# Side-chain mutations in a minibinder against a YCII-related domain-containing protein

The target was a YCII-related domain-containing protein from an unclassified Corynebacterium.

Target sequence: MKTFLITYMYDTESSTIDQLRPPHRVFLAQLKEEGKLVGSGRLVEGTGAGNAIIILQLSENSTIADVENLLEDDPFCNHNAIDGRTIQVWDPTLKIWD

Starting minibinder: SWIDRLLGEFDNGDAESAQDLIRRSARFVRWLARTGHLTEDEADELLDQLAELAAEVAAQPFDADDVRDRLRAILEILERRATQ

The two are predicted to dock like this:
């Protein structure tokens, strides 16, 4: 399995983000049902460099381009609600999930 | 692509939409620098380019095709750096 760390940056006072959050969570729930979502959530404290994290676990031959295509179904992305995102391949050497 | 969707927001030369996208792009530049995806010098150069675009838009009328093409070039740099 190959793990990806996605970070979103958006305006925390955006009414568009607030309106899109329910369908965004439906998108994440579908990924969870498909066994692709390890976890997701907002960054709420600290000197954080973003607003939300999504952790995906996909097949070993998956690429960053596959993640980009998958994220096109996220309402935050396909409604132009985020200001930017990063996608990194991550090696979770210590983890509590399989 | 999300870049294509962002750039479509000012296809009719709307100055306010162009200024908004320039401001959002500047936030993205600063965020990439803060997170180590751009050096300080790279971020300063991109911010200077965005400031030049903002001045061009403010001087109305402005060349929407030129502004869009220059913003696309900047956003494509940012997208590549965001995946390193």
């Amino acid at each position: 399995m190959k793990t990806f760390l996605i970070t979103y940056m958006y305006d925390t006072e955006s009414s568009t983000i607030d309106q899109l959050r329910p369908p965004h969570r439906v998108f994440l729930a579908q990924l969870k049902e498909e066994g692709k979502l390890v976890g997701s959530g907002r960054l709420v404290e600290g000197t954080g460099a973003g607003n939300a994290i999504i952790i995906l676990q996909l097949s070993e031959n998956s690429t960053i381009a596959d993640v980009e295509n998958l994220l096109e179904d996220d309402p935050f992305c396909n409604h132009n609600a985020i200001d930017g995102r990063t996608i990194q391949v991550w090696d979770p050497t210590l983890k509590i999930w399989d | 692509s999300w870049i294509d969707r962002l750039l479509g927001e000012f296809d009719n030369g709307d100055a306010e939409s162009a200024q908004d996208l320039i401001r959002r792009s500047a936030r993205f530049v600063r965020w990439l620098a803060r997170t180590g995806h751009l050096t300080e010098d790279e971020a300063d150069e991109l911010l200077d380019q965005l400031a030049e675009l903002a001045a061009e838009v403010a001087a109305q009328p402005f060349d929407a095709d030129d502004v869009r093409d220059r913003l696309r070039a900047i956003l494509e740099i940012l997208e590549r750096r965001a995946t390193q």

All structures and outcomes described here were predicted by computation, and none was measured.

## R27Y

The first variant put tyrosine in place of R27, which reached from the binder's second helix to form a salt bridge with target D83. The modelled interaction became much weaker, and the binder could not be placed reliably. Tyrosine is neutral, so the loss of the charge pair was a likely cause.

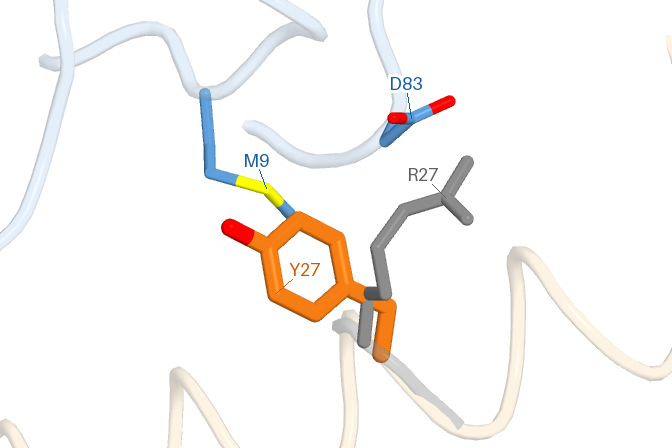
R27Y near target M9 and D83, with the old side chain in gray, the new one in orange and target residues in blue. In every panel, a dashed line is a polar contact in that particular model; the discussion ignores those that don't recur across predictions.

## R27I

Isoleucine was tried next at the same position of the starting design, opposite target D83. This also greatly weakened the modelled interaction and left the pose uncertain. A short, branched hydrocarbon presumably had little to offer a carboxylate.

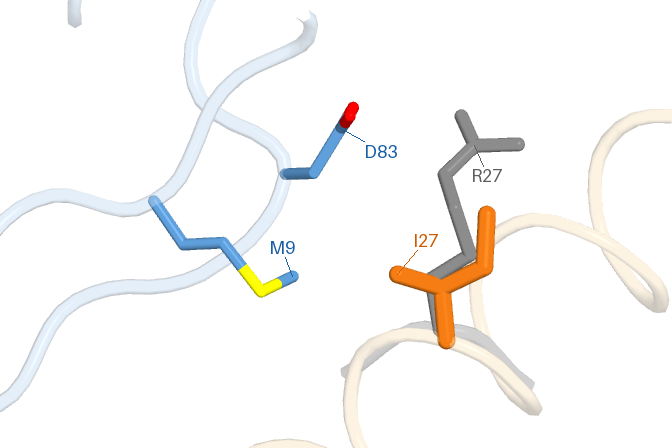
R27I with target M9 and D83.

## R27H

Histidine, a polar ring, then replaced the arginine paired with target D83. The modelled interaction got weaker, though less severely, again without a dependable pose. Histidine can form hydrogen bonds but is short and mostly uncharged, suggesting that the site needed arginine's reach, its charge or both.

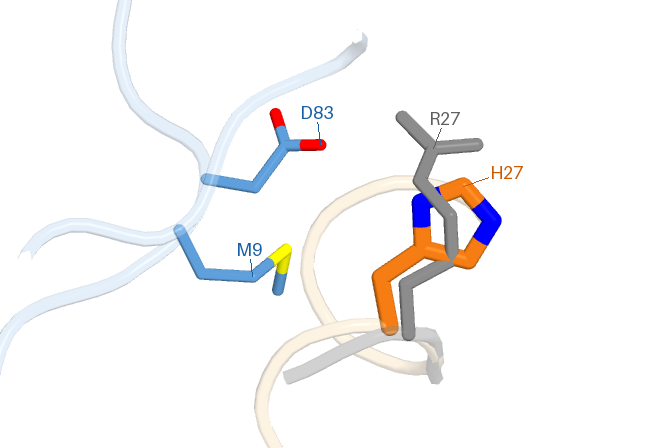
R27H beside target M9 and D83.

## L32Y

Binder L32, in the second helix, only grazed target T86 and was mutated to tyrosine. A much weaker modelled interaction followed, with no trustworthy placement. So slight a contact did not explain the loss, though the larger ring may have crowded the interface or the binder's own helices.

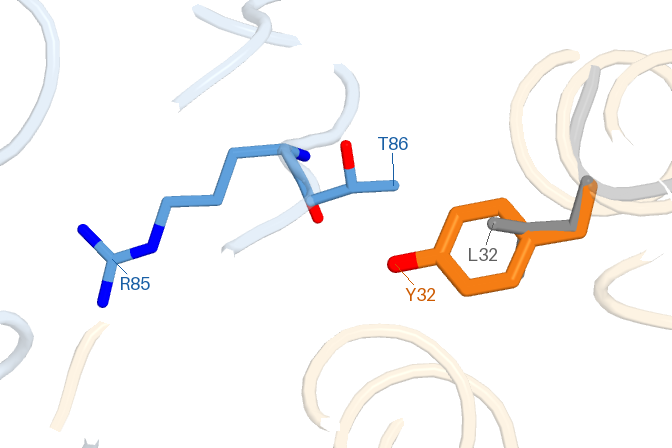
L32Y laid onto the earlier design's pose, with target R85 and T86.

## R24M

Methionine replaced R24 in the binder's second helix. The arginine had donated hydrogen bonds to the backbone of target N80 and I82, and lay against D83 in a salt bridge. The modelled interaction weakened sharply, and the complex was poorly defined. Methionine is long and flexible but has neither a charge nor side-chain hydrogen-bond donors, which probably mattered here.

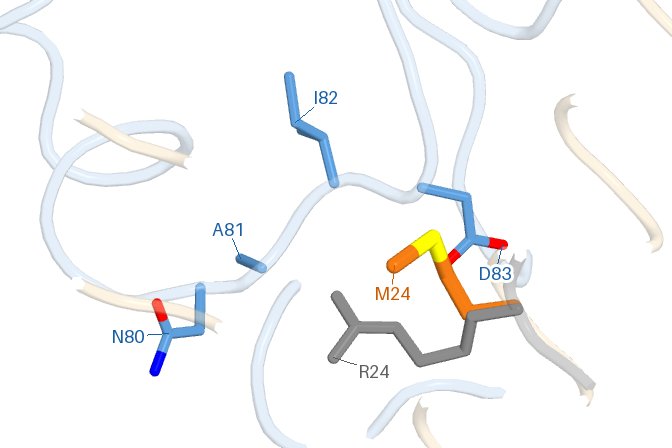
R24M with target N80, A81, I82 and D83.

## R5T, W31Y and T35R

This variant combined R5T in the binder's first helix with W31Y and T35R in the second. R5 had formed a salt bridge with target E72, rested on N78 and made a backbone hydrogen bond with N80. W31 had covered target T7, M9, A49, G50, G84, R85 and T86, while T35 just brushed A49.

Together the mutations made the modelled interaction much weaker, and no new contacts could be assigned. Shrinking the broad ring at position 31 was a plausible cause, but the individual effects could not be separated.

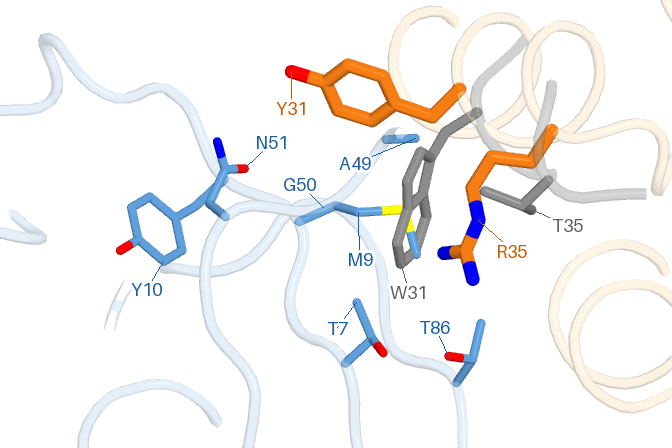
W31Y and T35R among target T7, M9, Y10, A49, G50, N51 and T86.

## W31F

Binder W31, spread over the target's strands and the A49–G50 loop, was changed on its own to phenylalanine. The result was a weaker modelled interaction. F31 still lay against target T7, M9, A49, G50, R85 and T86, but no longer against G84. The smaller ring apparently occupied the same site while filling it less completely.

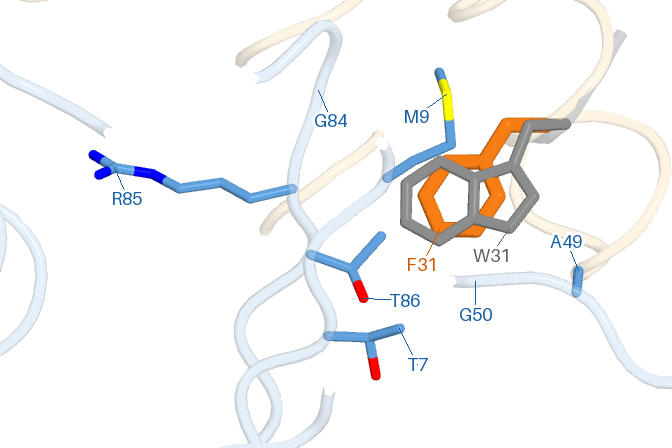
W31F with target T7, M9, A49, G50, G84, R85 and T86.

## A82L

In the binder's fourth helix, A82 sat against target T86 and shared a backbone-to-backbone hydrogen bond with I87. Mutating it to leucine left the modelled interaction far weaker and the pose unresolved. Such a bond requires the main chains to approach closely, and a larger side chain may have held them apart.

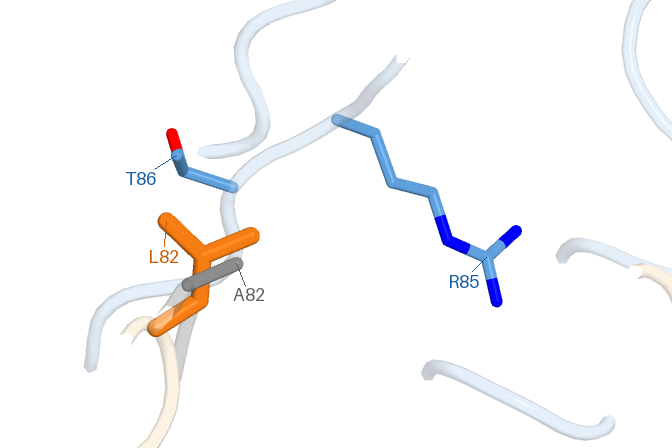
A82L laid onto the earlier design's pose, with target R85 and T86.

## R5K

Lysine was substituted for binder R5, which had contacted target E72, N78 and N80. The modelled interaction got weaker, and the binder's position was uncertain. Since the positive charge remained, charge alone seemed insufficient. Lysine may have missed the contacts available to a flat, hydrogen-bonding group.

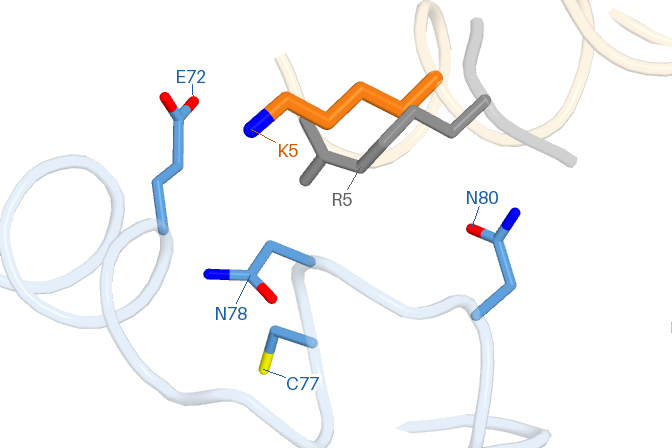
R5K near target E72, C77, N78 and N80.

## R24Y

Tyrosine took the place of binder R24, the partner of target D83 and of the N80 and I82 backbone. The modelled interaction fell steeply, with no reliable pose. As with methionine, a neutral side chain probably could not serve both a carboxylate and backbone carbonyls.

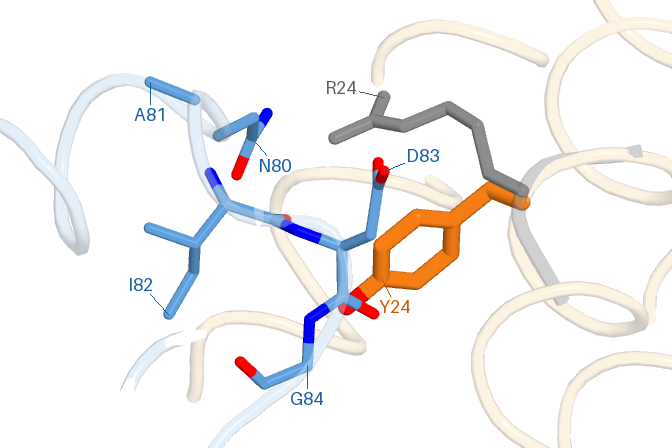
R24Y laid onto the earlier design's pose, with target N80 through G84.

## W31E

Glutamate was introduced at binder position 31, where tryptophan had covered the patch around target M9 and T86. This made the modelled interaction much weaker and gave no clear binding arrangement. The mutation removed a large ring surface and probably put a charge where it would be costly to shield from water.

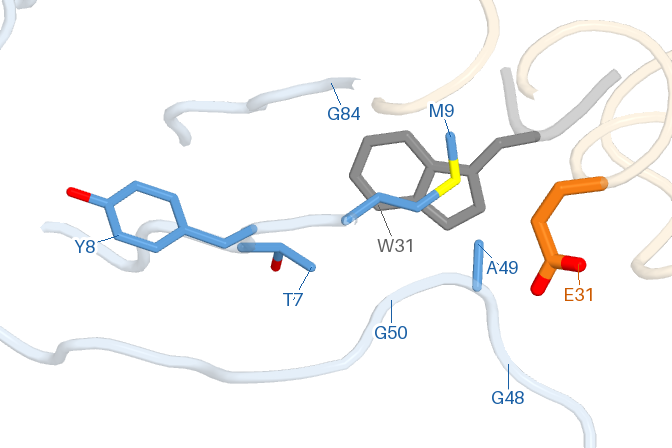
W31E with target T7, Y8, M9, G48, A49, G50 and G84.

## W31M

Methionine offered that same target patch a flexible, nonpolar substitute for binder W31. Here too the modelled interaction was much weaker and the placement doubtful. Given the milder loss with phenylalanine, the patch appeared to prefer a broad aromatic face to hydrophobicity alone.

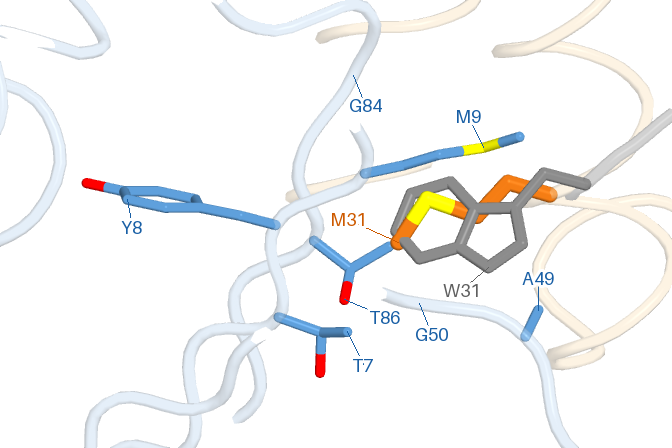
W31M with target T7, Y8, M9, A49, G50, G84 and T86.

## L6D

Binder L6, which leaned on target N80 from the first helix, became aspartate. The modelled interaction weakened greatly, leaving no dependable contacts to inspect. Aspartate is a poor helix former, and its charge may also have been unwelcome near the target's acidic residues.

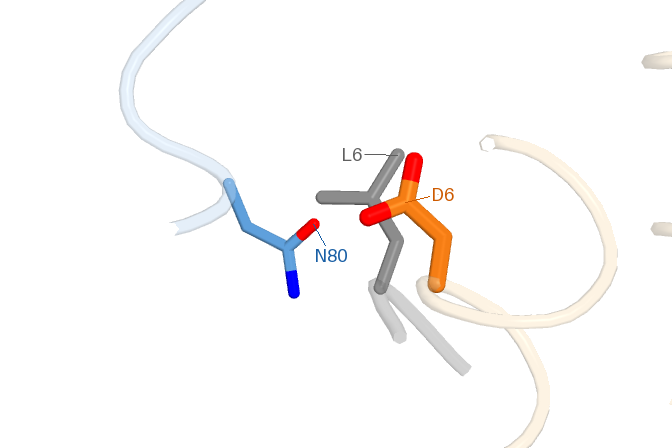
L6D beside target N80.

## W2H, R5N and A82W

W2H and R5N in the binder's first helix were combined with A82W in the fourth. W2 had made only glancing contact with target E72, C77, N80, G84 and R85. R5 had engaged E72, N78 and N80, and A82 had met T86 and I87.

The modelled interaction was far weaker, and no settled pose emerged. Crowding at position 82 would agree with the A82L result, although either of the other mutations could have contributed.

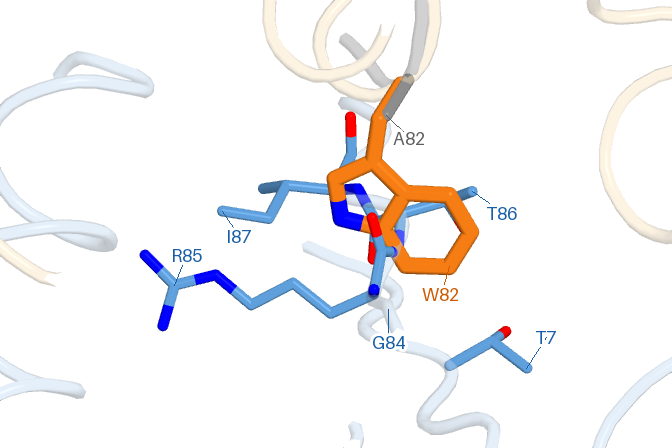
A82W laid onto the earlier design's pose, with target T7, G84, R85, T86 and I87.

## R24E, R27S and H37F

R24E and R27S replaced the binder arginines paired with target D83, while H37F altered a binder loop residue resting on target T86. A large drop in the modelled interaction resulted, and the geometry was uncertain. Removing the salt bridges and facing D83 with an acid was a likely reason, but the role of H37F was unknown. The starting sequence remained the best design so far.

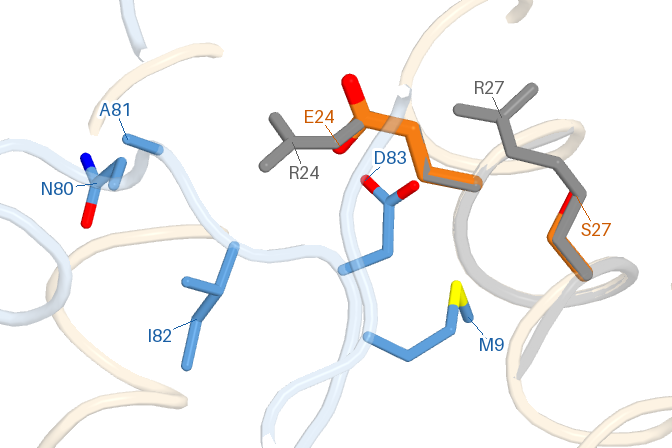
R24E and R27S laid onto the earlier design's pose, with target M9 and N80 through D83.

## E79R

Binder E79, in the fourth helix, lay close to the similarly charged target E68 and was mutated to arginine. The modelled interaction became much stronger. R79 formed a salt bridge with E68, and elsewhere binder W2 settled against target I82 and G84, and binder T83 against target I87. Turning a repulsion into an attraction probably let the binder sit more closely. This variant became the best design so far.

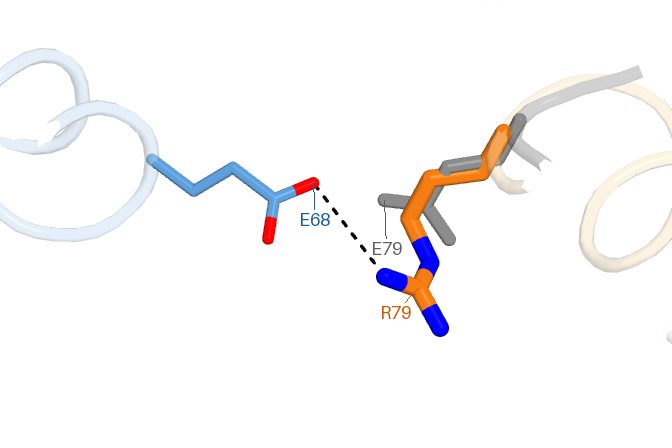
E79R opposite target E68.

## R5H

With E79R retained, histidine replaced binder R5. In this background the arginine had a salt bridge with target E72, contact with N78, and hydrogen bonds involving backbone atoms with C77 and N80.

The modelled interaction grew stronger, and the mutation was carried forward. H5 hydrogen-bonded to E72 and stayed against N78. Binder R24 gained a hydrogen bond to target N80, while binder L6 drew back from that residue. A compact, flat, polar ring may have suited the site better than lysine's flexible chain, although lysine was tried without E79R. With several contacts lost, the gain was only partly explained.

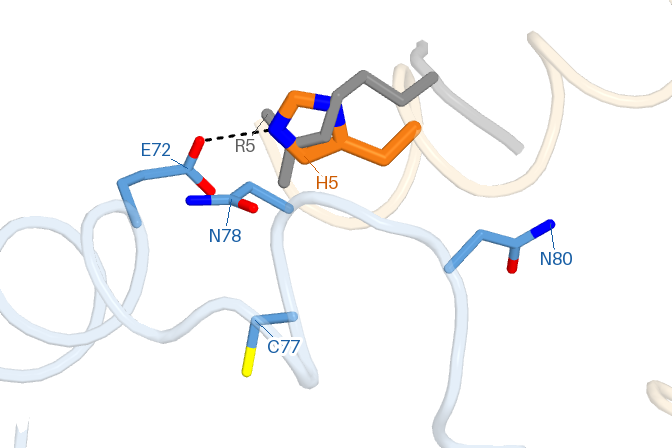
R5H near target E72, C77, N78 and N80.

## W2F, L6Q and R34Q

W2F, L6Q and R34Q were added together to the best design so far. In the binder's first helix, W2 had a backbone hydrogen bond to target E72 and lay against C77, I82, G84 and R85, while L6 only skimmed N80 and I82. In the second helix, R34 rested on target G48 and hydrogen-bonded to its backbone.

The combination strengthened the modelled interaction and was kept. F2 preserved the tryptophan's contacts except that with G84, Q6 lightly touched target N80 and D83, and Q34 stayed on G48 without the hydrogen bond. Binder R24 lost its recently gained bond to N80. These changes gave no evident reason for the improvement, and no single mutation could be credited.

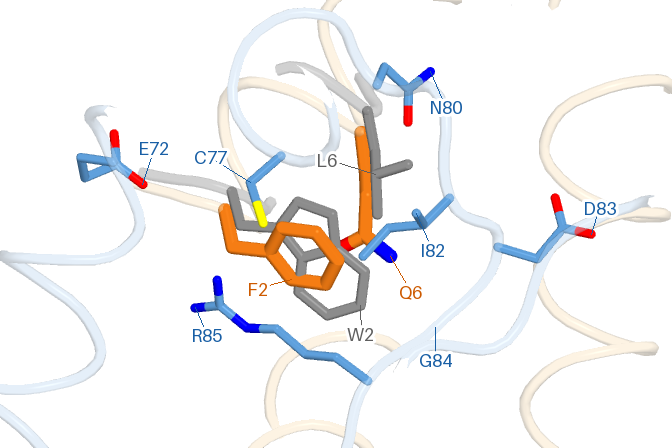
W2F and L6Q with target E72, C77, N80, I82, D83, G84 and R85.

## The final design and the target's preferences

The best design overall carried W2F, R5H, L6Q, R34Q and E79R. Its modelled interaction was much stronger than that of the start, and its interface was predicted with confidence.

Final sequence: SFIDHQLGEFDNGDAESAQDLIRRSARFVRWLAQTGHLTEDEADELLDQLAELAAEVAAQPFDADDVRDRLRAILEILRRRATQ

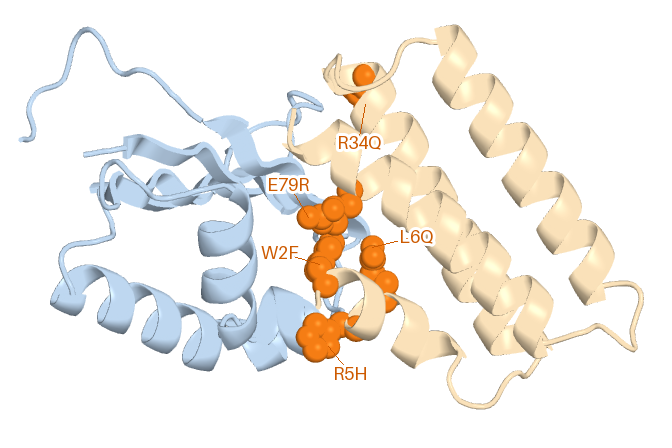
The whole final complex, with the target in pale blue, the binder in pale orange and the side chains that differ from the start as orange spheres.

The predictions favored an interface built around the binder's second helix. Arginines at 24 and 27 paired with target D83, and R24 also bonded to the neighbouring loop backbone. Tryptophan at 31 was the best residue tried for the patch around target M9, G50, G84 and T86. On the fourth helix, the preference was for arginine at 79, facing target E68, and for a small alanine at 82, where the backbones met. Reversing the charge at 79 gave the largest predicted gain.

On the first helix, the predictions favored histidine at 5, beside target E72 and N78. Phenylalanine at 2 and glutamines at 6 and 34 were supported only as a set. Binder E9, F28 and T83 also contacted the target but were never varied.

The changes to avoid, by the same predictions, were removing either arginine from target D83, leaving an acid opposite target E68, shrinking the ring at binder position 31, enlarging the side chains at 32 or 82, and placing lysine at 5 or aspartate at 6.